The target is a DUF4367 domain-containing protein from Araneus ventricosus.

Target sequence: MDISIEKLNANNYSTWKEDDKVVLREKGSWRIITEEEKVPNKLSGIEGEEVRTYQKLLKDYNLRKDRAYSVIYLSSEKEYRLLIAGIEDPVKAWKILEDVM

Starting antibody Fv, with VH and VL each numbered sequentially: VH: EVQLVESGGGLVQPGGSLRLSCAASGFTSSAPFSHWVRQAPGKGLEWVAYINLKNGRTSYADSVKGRFTISADTSKNTAYLQMNSLRAEDTAVYYCARNGNIYIIGFAYWGQGTLVTVSS VL: DIQMTQSPSSLSASVGDRVTITCRASQSIDILLAWYQQKPGKAPKLLIYSATTLQSGVPSRFSGSRSGTDFTLTISSLQPEDFATYYCQQYFPYPLTFGQGTKVEIK

All structures and binding outcomes here come from computational prediction, not from measurement.

What does VH N52F + N55G + Y103V do? VH N52 hydrogen-bonds to the backbone of target D99 and V100, VH N55 grazes the same stretch, and VH Y103 rests on target L82 and L83. The candidate ranks far lower than the starting design, and no reliable pose emerges. Losing a polar anchor and a broad aromatic contact together may be too much.

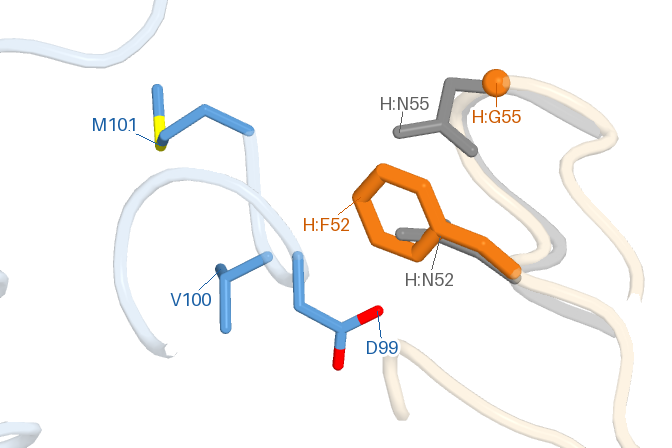
VH N52F + N55G overlaid on the earlier pose near target D99, V100 and M101, with old side chains gray, new ones orange and target residues blue. Throughout, dashed lines are the polar contacts of just the one model drawn; the description keeps to bonds found in a majority of the models.

How about VH I102L + G106A with VL F92W? VH I102 only brushes target L83, VH G106 has no steady contact, and VL F92 lies against target K95, I96 and D99. This combination outperforms the start in silico and becomes the working design. VH L102 now packs against target E79 and Y80, while VL W92 covers K92, K95 and I96. Better surface coverage plausibly outweighs the lost hydrogen bond from VH N52 to target V100, though no single mutation can be credited.

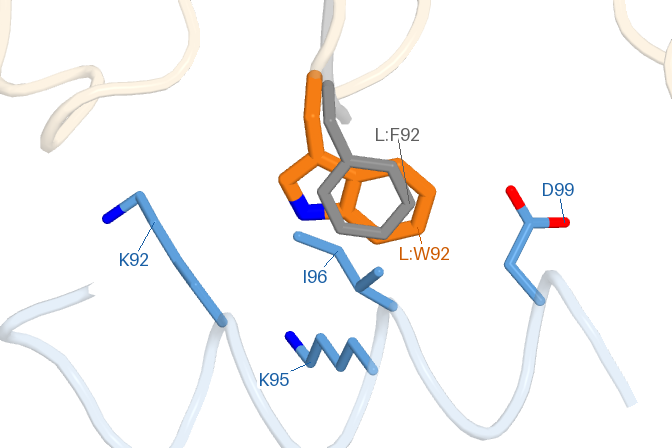
VL F92W beside target K92, K95, I96 and D99.

Where does VH N55S with VL Y94S lead? VH N55 sits at the fringe by target D99 and M101, whereas VL Y94 both contacts and hydrogen-bonds to D99. The candidate ranks higher, so both mutations are carried forward. Neither serine makes much contact, and VH Y50 also loses its bond to target D99. However, VH R57 gains a bond to the D99 backbone and VH L102 reaches target V100, so the benefit may be indirect.

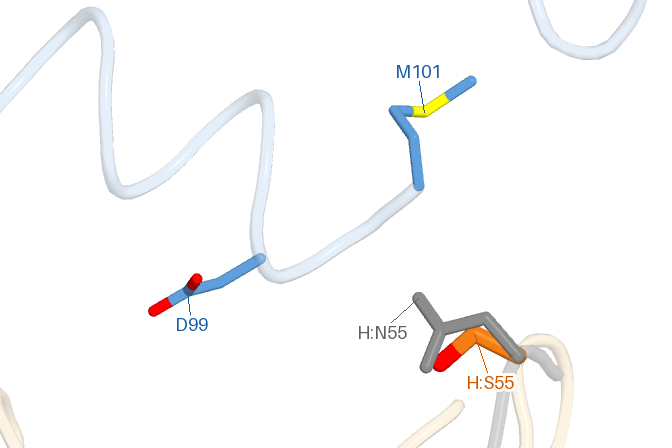
VH N55S near target D99 and M101.

What happens with VH L102M and VL L32I + W92Q? VH L102 touches target E79, Y80 and V100. VL L32 and W92 share target I96, and the tryptophan also lies along K92 and K95 and hydrogen-bonds to D99. The result is expected to be a much weaker binder, with no dependable pose. Glutamine can hydrogen-bond but lacks a broad ring, so lost packing is one possible cause.

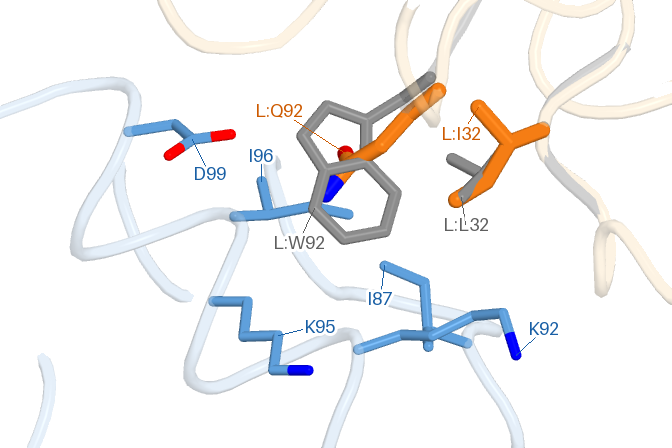
VL W92Q + L32I overlaid on the earlier pose by target I87, K92, K95, I96 and D99.

And VH F33I + Y103D with VL I31V? VH F33 covers target D99 and V100, VH Y103 covers L82 and L83, and VL I31 covers G86 and I87. In silico, the candidate underperforms by a wide margin. Each smaller replacement keeps only part of its patch: V100, L82 and G86, respectively. A new salt bridge from VL D30 to target K92 apparently cannot make up for the thinner packing.

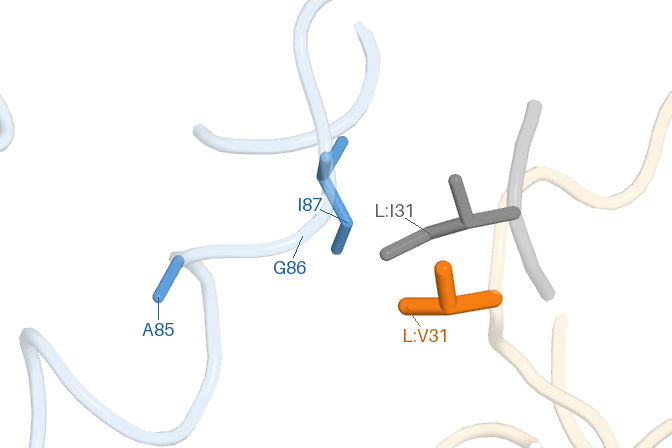
VL I31V next to target A85, G86 and I87.

What comes of VH Y50H + F107A with VL S94Y? None of the three current residues holds a steady contact with the target. The candidate is expected to be a stronger binder and takes over as the working design. The restored VL Y94 again packs against target D99 and hydrogen-bonds to it, a good match of hydroxyl to carboxylate. That may explain the gain, but the VH mutations could contribute without touching the target.

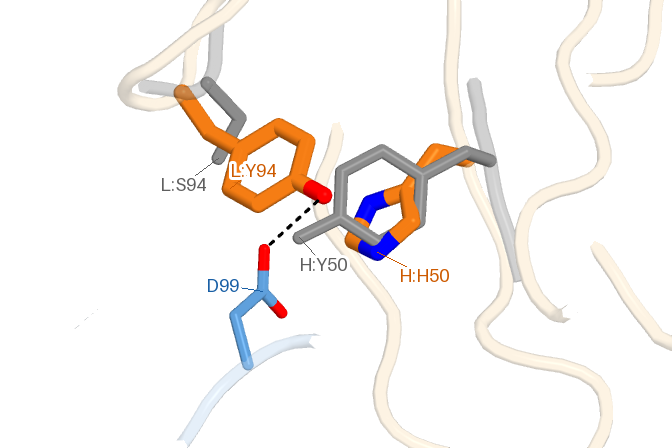
VL S94Y and VH Y50H with target D99.

How does VH R57H + L102V with VL I29D fare? VH R57 bonds to the backbone of target E98 and D99, VH L102 spans E79, Y80 and V100, and VL I29 skims K92. It ranks far below the working design and yields no trustworthy pose. Histidine and valine may be too short for those contacts, and aspartate could unsettle the VL loop.

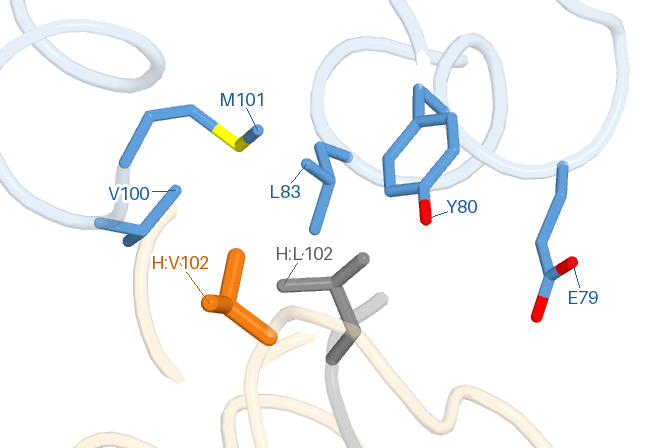
VH L102V among target E79, Y80, L83, V100 and M101.

What about VH F33A + I105V with VL D30G? VH F33 rests on target D99 and V100, and VH I105 lightly touches L83, I96 and V100. VL D30 packs against target I87, E88 and K92 and bonds to the backbone of E88 and D89, despite E88's like charge. The candidate falls far lower in the ranking. Its pose shifts: VH V105 meets target V100, but VH A33 loses steady contact and VL G30 merely grazes the target loop. Stripping two anchors probably lets the antibody slide.

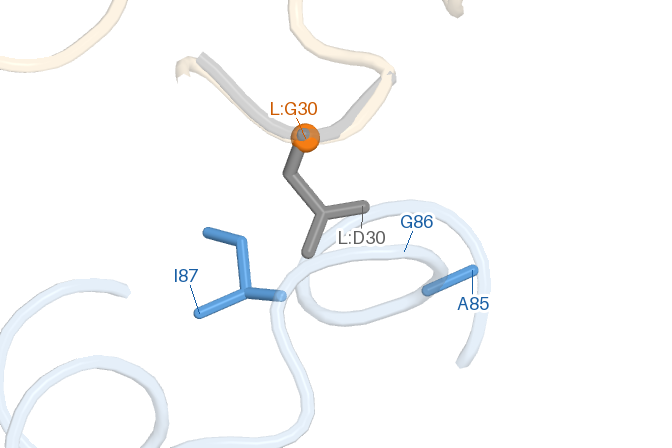
VL D30G near target A85, G86 and I87, with the old binder overlaid on the new pose.

What is the effect of VL D30S + W92Y? VL D30 holds the target's E88 and D89 backbone, while VL W92 lies across K92, K95 and I96 and bonds to D99. A much weaker binder is predicted, without a credible pose. Although serine stays polar and tyrosine aromatic, these smaller side chains may not reproduce the same geometry.

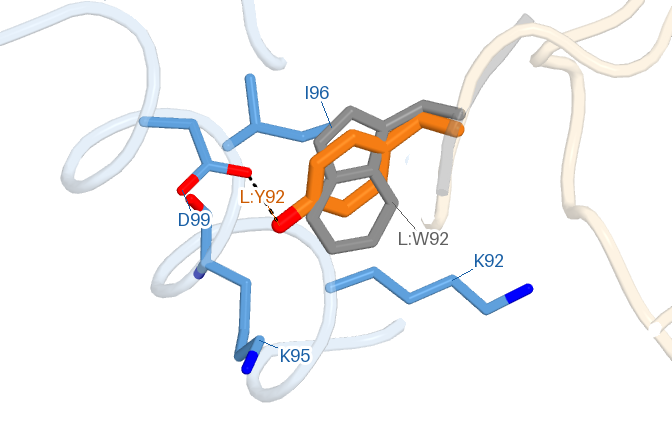
VL W92Y beside target K92, K95, I96 and D99.

Where does VH N52D + Y103D with VL S28T land? VH N52 bonds to the target's D99 backbone, VH Y103 sits on L82 and L83, and VL S28 scarcely reaches K92. It underperforms heavily in silico, and its pose is uncertain. Aspartate lacks asparagine's hydrogen-bond donor and is a poor partner for leucines, so either VH mutation could be responsible.

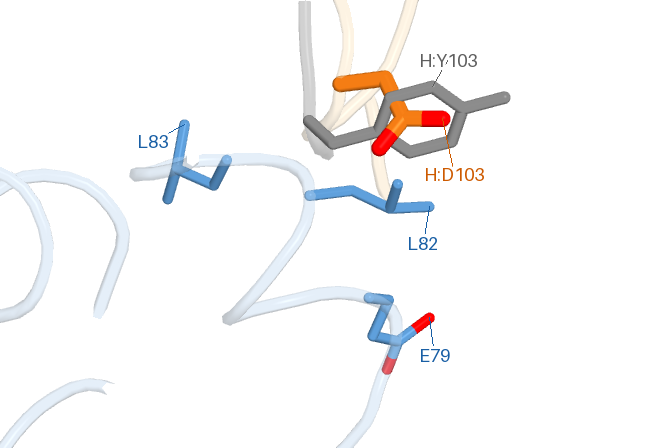
VH Y103D overlaid on the earlier pose near target E79, L82 and L83.

What follows from VH S55I + R57G + L102W? VH S55 brushes target M101, VH R57 holds the E98 and D99 backbone, and VH L102 fits against E79, Y80 and V100. The candidate ranks much lower, with no convincing placement on the target. Glycine cannot replace arginine's side-chain bonds, and tryptophan may crowd the space that leucine fills.

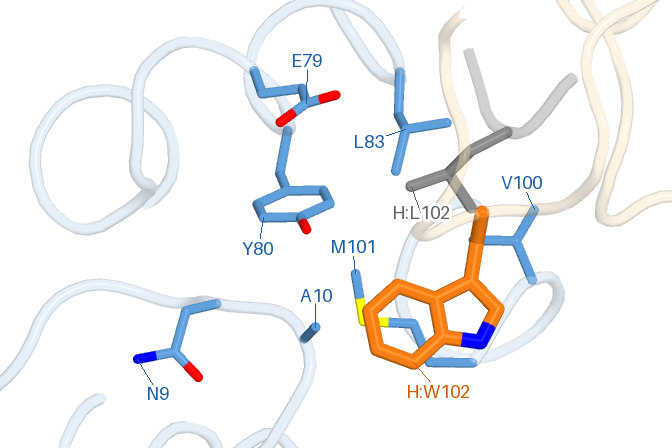
VH L102W among target residues including E79, Y80, V100 and M101.

How do VH F33L + L102S and VL S28T compare? VH F33 contacts target D99 and V100, VH L102 contacts E79, Y80 and V100, and VL S28 barely meets K92. This candidate is expected to be a weaker binder. VH S102 gains a hydrogen bond to target Y80, and VH K54 gains one to the M101 backbone. Yet VH L33 keeps only V100, VH R57 loses its backbone bonds and VH Y103 leaves L82, seemingly a poor trade.

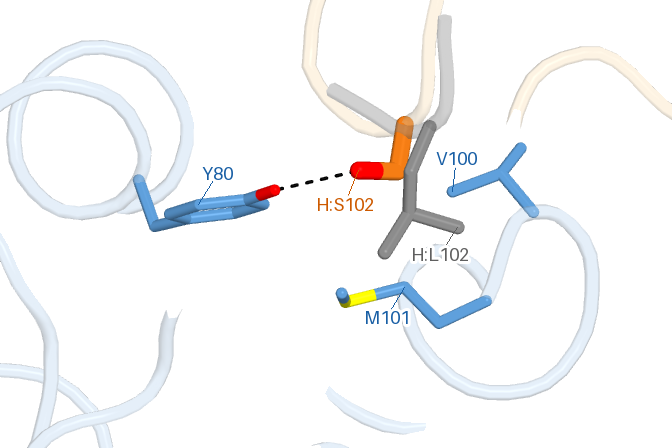
VH L102S by target Y80, V100 and M101, with the old binder overlaid on the new pose.

What does VL D30L + W92E + Y94K bring? VL D30 grips the target loop around E88, and VL W92 and Y94 both hydrogen-bond to target D99. In silico it underperforms severely, and no pose can be trusted. Charged partners for the target's lysines and D99 might look attractive, but they cost two aromatic surfaces, and leucine cannot supply aspartate's hydrogen bonds.

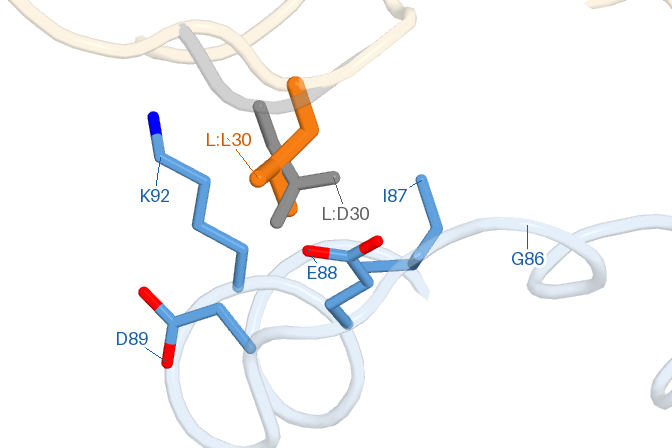
VL D30L beside target G86, I87, E88, D89 and K92.

And VH I105R with VL L32I + Y94F? VH I105 skirts target L83, I96 and V100, VL L32 packs against I96, and VL Y94 bonds to D99. The candidate ranks far lower. VH R105 contacts target V100, VL I32 moves to I87, and VL F94, lacking the hydroxyl, has no steady contact. Since serine was tolerated at VL 94, the charge among hydrophobic residues or the lost I96 contact may matter more.

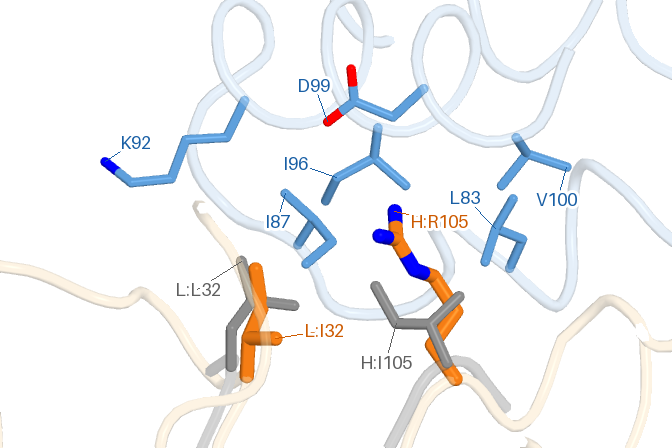
VH I105R and VL L32I near target L83, I87, K92, I96, D99 and V100.

What happens under VL I29P + D30R + I31S? VL I29 grazes target K92, VL D30 bonds to the E88 and D89 backbone, and VL I31 lies on G86 and I87. The prediction is a far weaker binder. It adopts a different pose, with VL R30 bonding to the backbone of target L83 and A85 and touching I87, while VL P29 and S31 lack steady contacts. Removing the like charge near target E88 apparently does not repay reshaping this loop.

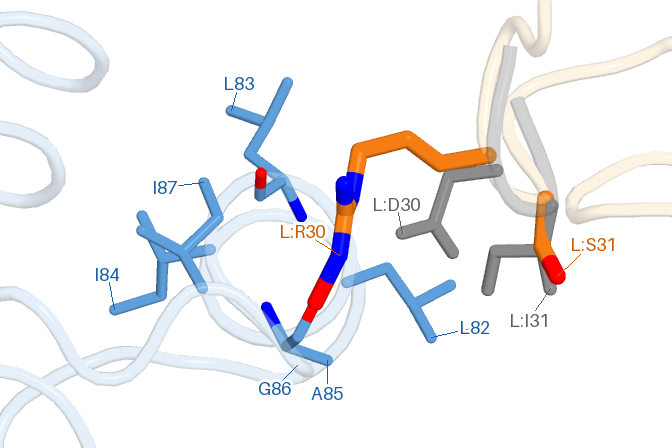
VL D30R + I31S along target L82 to I87, with the old binder overlaid on the new pose.

The best design overall carries VH Y50H + N55S + I102L + G106A + F107A and VL F92W. It ranks far higher than the start and has a confidently predicted interface.

Final sequence: VH: EVQLVESGGGLVQPGGSLRLSCAASGFTSSAPFSHWVRQAPGKGLEWVAHINLKSGRTSYADSVKGRFTISADTSKNTAYLQMNSLRAEDTAVYYCARNGNLYIIAAAYWGQGTLVTVSS VL: DIQMTQSPSSLSASVGDRVTITCRASQSIDILLAWYQQKPGKAPKLLIYSATTLQSGVPSRFSGSRSGTDFTLTISSLQPEDFATYYCQQYWPYPLTFGQGTKVEIK

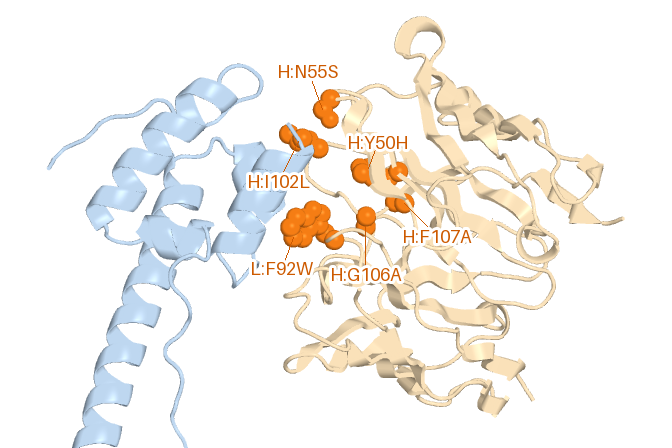
The final complex, with the target pale blue, the binder pale orange and side chains that differ from the start as orange spheres.

For this target, the predictions favor hydrophobic coverage framed by well-placed hydrogen bonds. Aromatics suit VH 33 over target D99 and V100, VH 103 over L82 and L83, and VL 92, where tryptophan spans K92, K95 and I96. Leucine suits VH 102 against target E79, Y80 and V100, while aliphatic VL I31 and L32 cover I87 and I96.

The favored polar contacts are VH N52 and R57 to the target backbone around D99, VL D30 to the backbone of E88 and D89, and the salt bridge from VL R66 to E88. VL Y94 offers a further bond to target D99 but appears dispensable. The predictions argue against shrinking the main packing residues, putting charge on hydrophobic patches or replacing the backbone-binding side chains. Because the mutations always came in groups, each positional preference remains an inference.